Residue replacements in a minibinder designed against an integron gene cassette protein

The target is an integron gene cassette protein from Pseudomonadota, possibly a single domain of it.

Target sequence: MEAEDFYKETSIKITLGHLLLAWEVLSDKFSDLQSHDSLSEEERRAIWGLADLLENSLAENGVTEKPQAEWAALISKAKEYMKTVPVDFLE

Starting binder sequence: SSEEEIERFSEKAVMKLRKIVRVGGADPEEGAESLEEFLRMIEESGIDSPLLREVRENAERLLEKAREAIAQ

Structure prediction before any mutation:
Amino acid sequence: MEAEDFYKETSIKITLGHLLLAWEVLSDKFSDLQSHDSLSEEERRAIWGLADLLENSLAENGVTEKPQAEWAALISKAKEYMKTVPVDFLE
Amino acid sequence: SSEEEIERFSEKAVMKLRKIVRVGGADPEEGAESLEEFLRMIEESGIDSPLLREVRENAERLLEKAREAIAQ
Repeated sequence: MEAEDFYKETSIKITLGHLLLAWEVLSDKFSDLQSHDSLSEEERRAIWGLADLLENSLAENGVTEKPQAEWAALISKAKEYMKTVPVDFLE
Repeated sequence: SSEEEIERFSEKAVMKLRKIVRVGGADPEEGAESLEEFLRMIEESGIDSPLLREVRENAERLLEKAREAIAQ
């Protein structure tokens, strides 16, 4: 892998249900002000950059701010959806 | 280092504010309660950074907006 290959922009296809659940997991893990993680600065930048991209995609797909109970119900539906995703997709 | 810990806290605060806005922010009472607790946690931390000041200012603005909505 050459150094310039790192600058290549890529595209990833993700379903909205997967996107919702991924954002929920990342935001929960990285919004706890009292928690500590073992990630390096570079690793944190990578993950927080990804979370930002996911949130922008949520906005582009019309996922709006919601009361907590409505959000919880939406996440529960996303979890049920993820049960239908084949395991080989996650490899 | 303390610089690394300050940076980690400030970045987590950005993420926490984004989550407060998206989850519960559509309900002014839930939003205000969450923002008040968030601002209290920031104050109690004693941490000061340019990023955290921006987060605090945004949270204060959002809290004012939520309180105006409650008053209507």

Every structure and effect described here is a computational prediction, and none has been confirmed by experiment.

The first candidate, R8N/V14A/K19R/R22M, looks like a better binder in the model than the starting sequence. All four positions lie in the binder's first helix. N8 still rests against target R44 but no longer brings a positive charge close to it. R19 keeps the lysine's salt bridges to target E24 and D28 and its hydrogen bond to S27, and also packs against D28. M22 gives up a salt bridge to target E55 but preserves the backbone hydrogen bond with K66 and lies against W23, T64 and W71, an aromatic-rich setting that suits methionine. Position 14 makes no stable contact before or after. Relief of charge repulsion and a suitable nonpolar side chain may both contribute, although their effects cannot be separated. This candidate becomes the parent sequence.

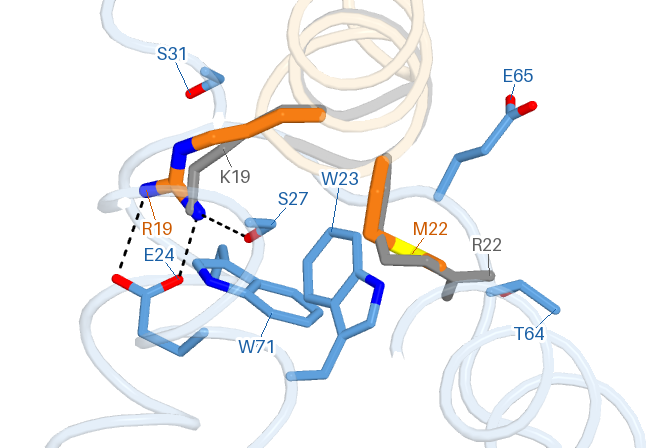
R22M and K19R near target W23, E24, S27 and W71, with old side chains in gray, new ones in orange and target residues in blue. Each close-up shows one of several predicted models, with close polar atoms joined by dashes; only those that persist from model to model count as bonds in the text.

The R18H/R19K/E30G/S34H candidate's predicted affinity for the target falls sharply, and the model cannot place it with confidence. In the parent sequence, R18 forms a salt bridge with target D52, which a shorter, mostly neutral histidine is unlikely to reproduce. In the second helix, E30 packs against target Q68 and hydrogen-bonds to its backbone, whereas glycine has no side chain to offer and tends to weaken helices. S34 only grazes Q68, and K19 restores the starting residue, so the replacements at 18 and 30 are the more plausible causes.

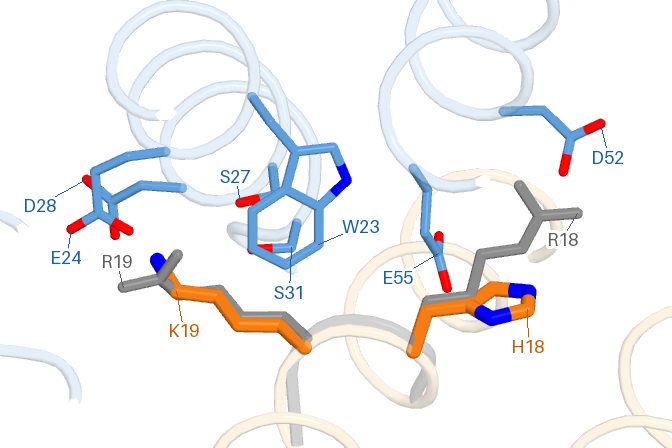
R19K and R18H overlaid on the parent's pose, near target E24, D28, D52 and E55.

If the binder is given E11R/K12S/V23F/A26Y, it will likely bind the target far worse, and no reliable binding mode emerges. E11R puts a positive charge where the parent forms a salt bridge with target R44. Serine is probably too short to repeat the hydrogen bonds of K12 to target S35, and cannot form its salt bridge to D37. In the loop after the first helix, V23 sits against target Q68 and W71, and A26 against E65, K66 and P67, so aromatic rings there may crowd the interface.

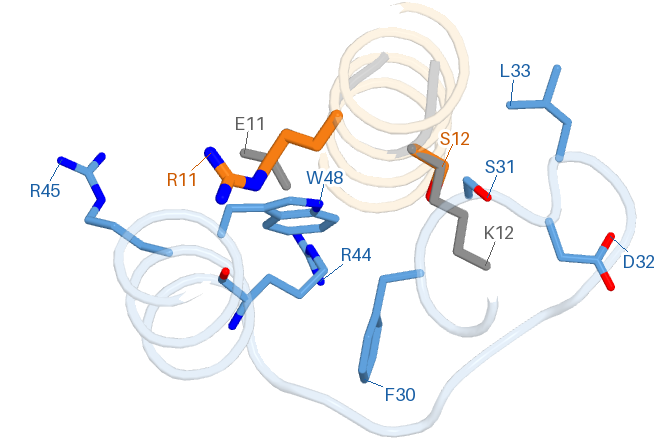
K12S and E11R overlaid on the parent's pose, near target F30, D32, R44 and W48.

The R18V/V23T/E30F/S34R candidate looks like a much worse binder than the parent sequence, with no dependable modelled complex. Valine cannot pair with target D52 as R18 does, and threonine brings a hydroxyl to the contact between V23 and target W71. Phenylalanine cannot supply the hydrogen bond from E30 to the target Q68 backbone, while R34 adds bulk and charge nearby. Any of these could contribute.

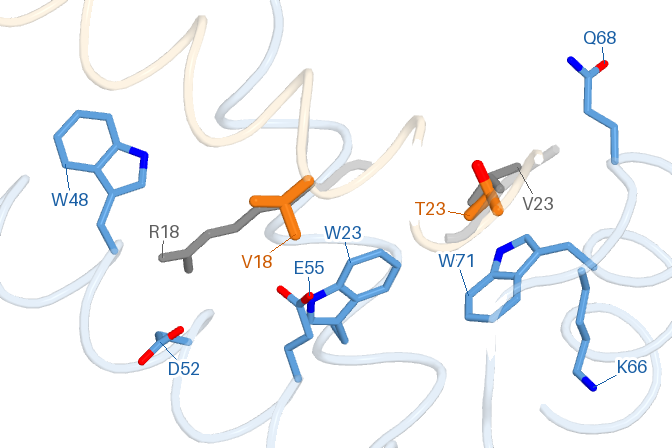
R18V and V23T overlaid on the parent's pose, near target D52, E55, Q68 and W71.

The E11Y/M15Y/A26S/E30T candidate's computed affinity decreases greatly, although a complex is still modelled. Y11 keeps the contact with target W48 but loses the salt bridge to R44. M15 lies among target S27, F30, S31, W48 and A51, and tyrosine there loses F30 and S31, perhaps because a rigid ring adapts less well than a flexible chain. S26 no longer touches target P67, and T30 packs against target Q68 without the hydrogen bond. The losses are spread across the interface, and none is isolated as the cause.

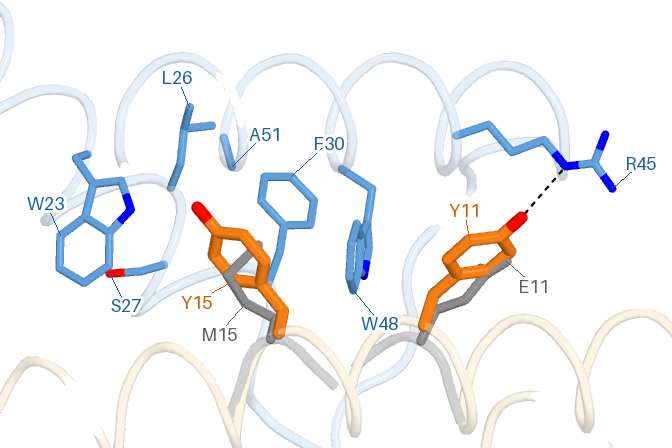
M15Y and E11Y near target S27, F30, W48 and A51.

Given R19M/M22L/E30K/S34A, the binder is expected to bind far more weakly, and its position on the target becomes uncertain. M19 removes the charge that pairs with target E24 and D28, and K30 reverses the charge beside the target Q68 backbone. L22 remains nonpolar, but its branched shape may fit differently between target W23 and W71. A34 alters only a marginal contact. The first two replacements offer the simplest explanation.

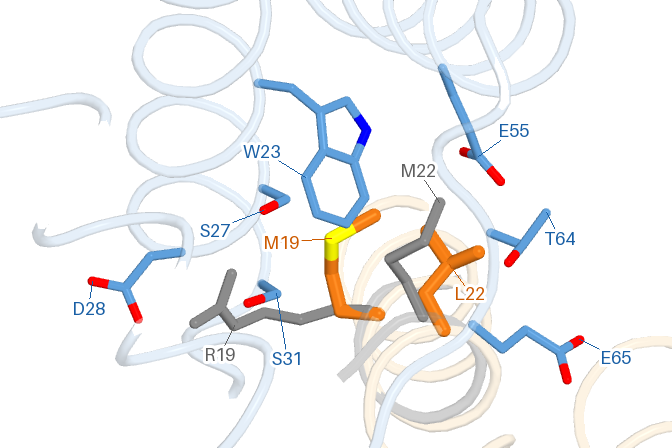
M22L and R19M overlaid on the parent's pose, near target W23, S27, D28 and T64.

The K12L/R19G candidate looks like a far poorer binder than the parent sequence, and the prediction settles on no convincing arrangement. Both replacements remove a positive charge from the first helix. Leucine cannot make the polar contacts of K12 with target S35 and D37, and glycine forfeits those of R19 with target E24, S27 and D28. At least one of these basic side chains therefore appears important, although glycine may also destabilize the helix.

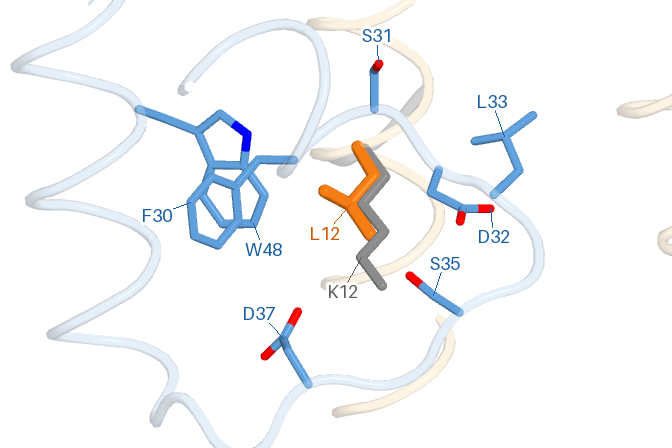
K12L overlaid on the parent's pose, near target D32, S35 and D37.

The G24S/D27E candidate's predicted affinity is maintained. In the binder's loop, the backbone hydrogen bond from G24 to target K66 gives way to a hydrogen bond from S24 to target Q68, and the longer E27 packs against target P67, which D27 scarcely reaches. Elsewhere, binder E11 and K12 gain contacts with target W48, while M15 loses target F30 and R19 loses its salt bridge to target D28. These exchanges seem to balance, and the parent sequence is retained.

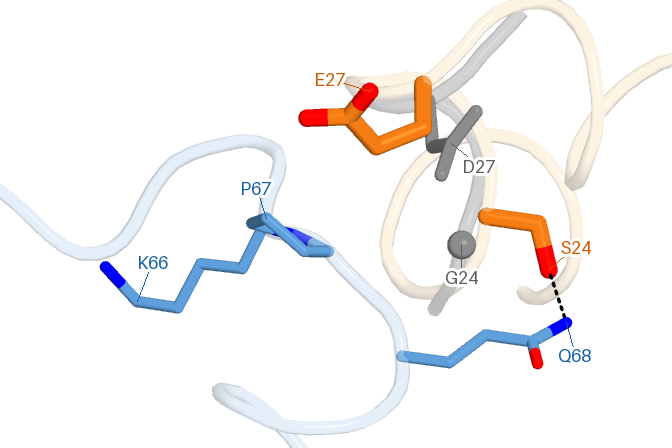
G24S and D27E beside target K66, P67 and Q68.

If the binder is given K12R/M15H/R18M/S34A, it will likely bind the target worse. R12 keeps polar contacts with target S35 and D37 and reaches the backbone of K29 and D32. However, the more polar H15 retains target F30 and W48 while losing S27, S31 and A51, and M18 hardly touches target D52 and E55, having no charge to pair with them. A34 makes no stable contact, and binder R19 loses its salt bridge to target D28. Reduced packing at 15 and lost charge pairing at 18 are plausible causes.

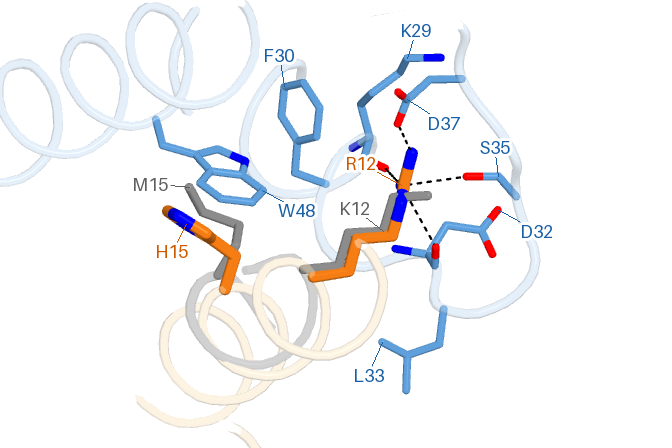
K12R and M15H near target K29, F30, S35, D37 and W48.

In the model, E7Q/F38L looks like neither a better nor a worse binder than the parent sequence. Q7, in the first helix, removes a negative charge near target E41 but also loses the packing against it, and only brushes target R44. In the second helix, the smaller L38 keeps little of the contact between F38 and target L33. Both positions seem peripheral, and neither replacement is kept.

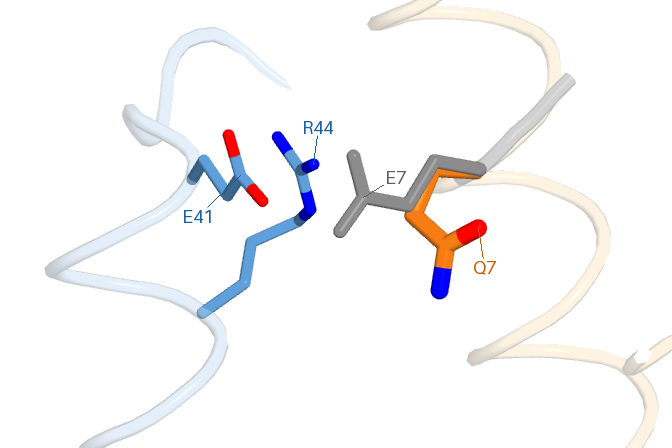
E7Q near target E41 and R44.

The E11F/M41Q candidate's predicted affinity for the target increases. F11 sacrifices the salt bridge to target R44, but extends the existing W48 contact into a largely hydrophobic pocket lined by target F30, L39, R44, I47 and W48. Binder N8 now packs against target S38 rather than R44 and hydrogen-bonds to the L39 backbone, and binder E7 is no longer close to target E41. Q41, in the second helix, keeps target L33 but loses Q34. Burial of the phenyl ring is the likelier source of the gain, although the two replacements are made together. The earlier Y11 contacts only W48, possibly because of its hydroxyl or its accompanying replacements. This candidate becomes the parent sequence.

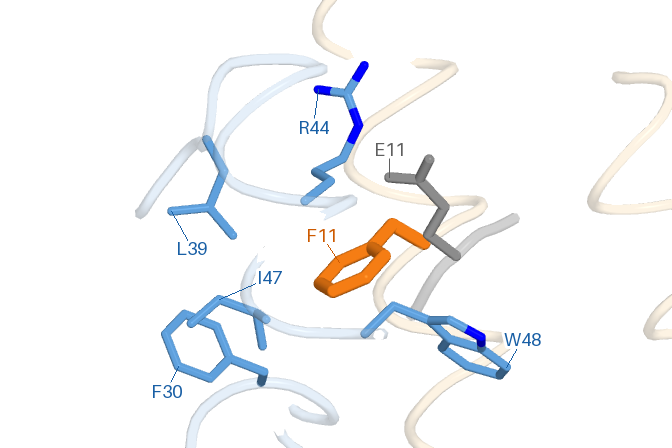
E11F among target F30, L39, R44, I47 and W48.

With S2T/E57A, the binder will likely bind the target no differently. Position 2, at the start of the first helix, and position 57, in the third, make no lasting contact with the target in either form. Binder R18 gains a hydrogen bond to the target W48 backbone without evident benefit, and the parent sequence is unchanged.

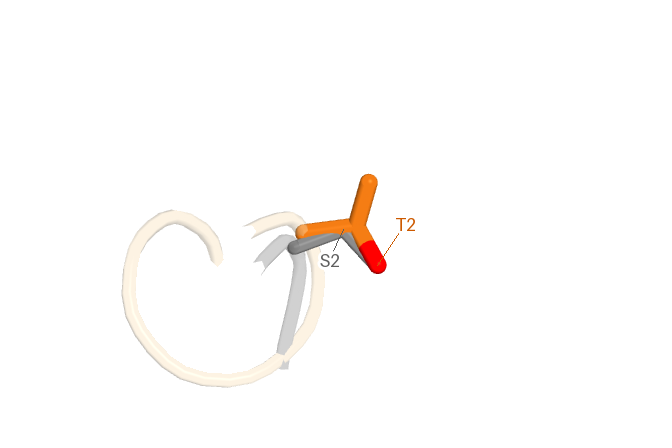
S2T, with no target residue close enough to be drawn.

The R19I/E30V candidate looks like a much weaker binder than the parent sequence, and no trustworthy complex is predicted. Isoleucine cannot repeat the salt bridge from R19 to target E24 or its hydrogen bond to S27, and valine cannot hydrogen-bond to the target Q68 backbone as E30 does. Both side chains are also beta-branched and less suited to helices. F11 is evidently not enough to offset these changes.

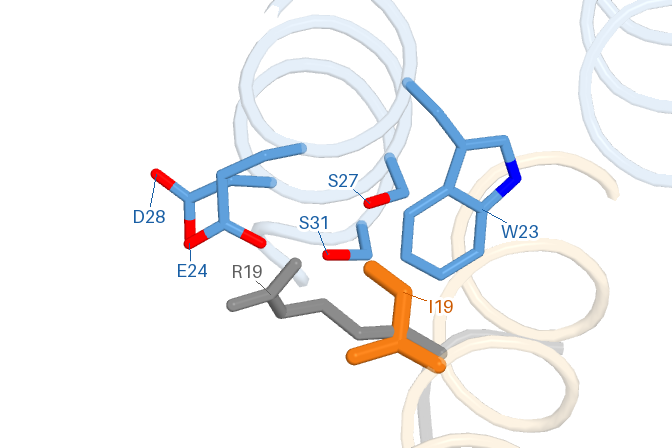
R19I overlaid on the parent's pose, near target E24, S27 and D28.

The E7R/K12R/R19K/F38L candidate's computed affinity stays about the same. R12 hydrogen-bonds to the backbone of target D32, S35 and D37, and K19 forms salt bridges with target E24 and D28 while keeping the hydrogen bond to S27. R7 places a like charge near target R44, and L38 again barely reaches target L33, with no clear net cost. Lysine and arginine thus appear broadly interchangeable at 12 and 19, which suggests that R19K does not drive the earlier loss with R18H/R19K/E30G/S34H. The parent sequence is retained.

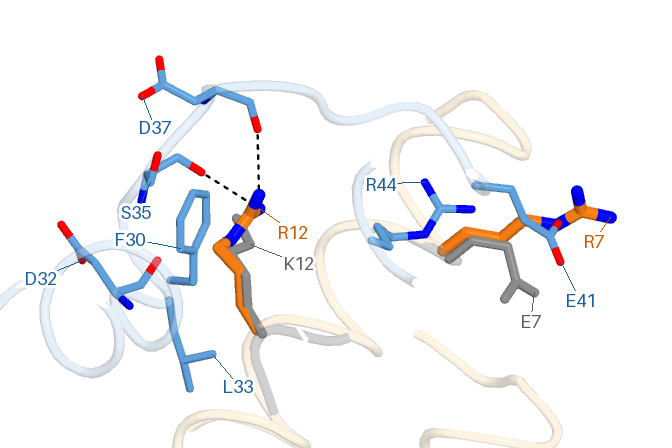
K12R and E7R near target D32, S35, D37, E41 and R44.

If the binder is given F11Q/K12R, it is predicted to bind the target worse. Q11 touches only target W48, losing F30, L39, R44 and I47, and binder N8 returns to target R44 from S38 and L39. R12 forms a salt bridge with target D37 and hydrogen bonds to the K29 and D32 backbone. Because the preceding candidate tolerates R12, the loss most likely comes from vacating the hydrophobic pocket, which supports the role inferred for F11.

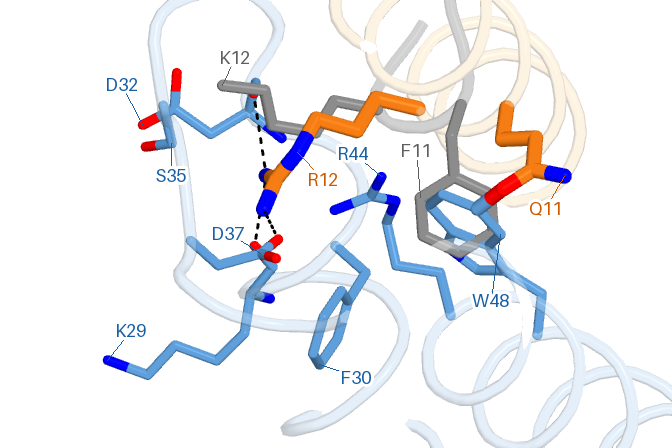
K12R and F11Q near target F30, D32, D37, R44 and W48.

The D27R/E30R candidate looks like a far worse binder than the parent sequence and cannot be confidently positioned on the target. Loop residue D27 has only a glancing contact with target P67, whereas E30 hydrogen-bonds to the target Q68 backbone, probably accepting from an amide NH as an arginine side chain cannot. Every candidate that replaces E30 fares much worse, although each also carries other replacements.

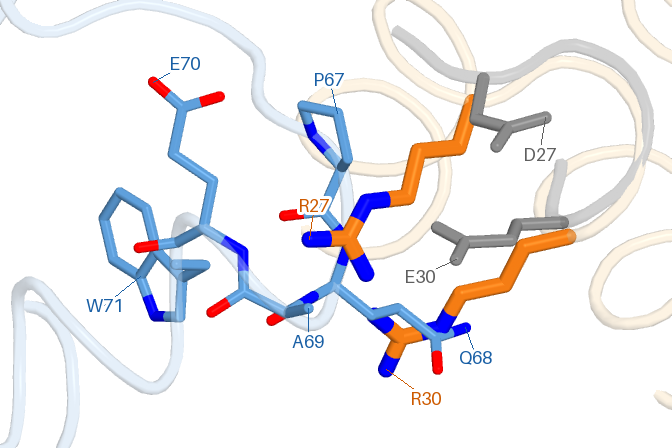
E30R and D27R overlaid on the parent's pose, near target P67, Q68 and W71.

The best design overall is the current parent sequence, which carries R8N/E11F/V14A/K19R/R22M/M41Q. Its interface is modelled with confidence, and it is predicted to bind far better than the starting binder.

Final binder sequence: SSEEEIENFSFKAAMKLRRIVMVGGADPEEGAESLEEFLRQIEESGIDSPLLREVRENAERLLEKAREAIAQ

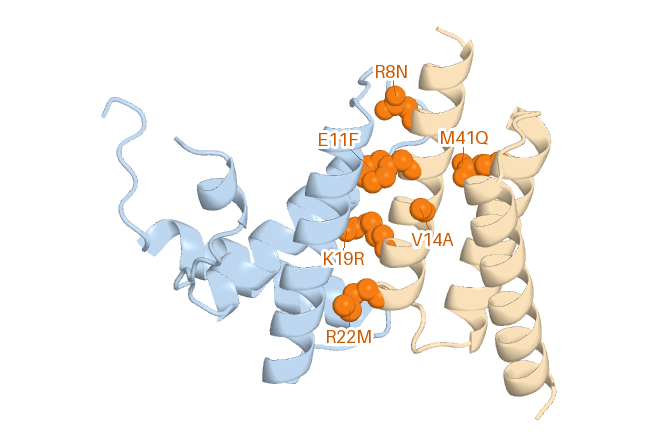
The final complex, with the target in pale blue, the binder in pale orange and side chains that differ from the start as orange spheres.

The predictions favor a first helix that combines nonpolar packing with positive charges directed at the target's acidic residues. Phenylalanine suits binder position 11, in the pocket formed by target F30, L39, I47 and W48. Methionine suits position 15, against target F30, W48 and A51, and position 22, against target W23 and W71. The favored basic residues are lysine or arginine at 12, near target S35 and D37, arginine at 18, facing target D52 and E55, and arginine or lysine at 19, facing target E24 and D28. Beyond this helix, the models favor keeping the compact V23 and A26 against the target's E65 to W71 segment, and E30 at the backbone of target Q68.

The predictions disfavor neutral residues at binder positions 12, 18 and 19, polar or charged residues at 11, tyrosine or histidine at 15, bulky rings at 23 and 26, and loss of E30, although these inferences all rest on combined replacements. Positions 2, 7, 24, 38 and 57 appear to tolerate the replacements examined, with no predicted gain in binding.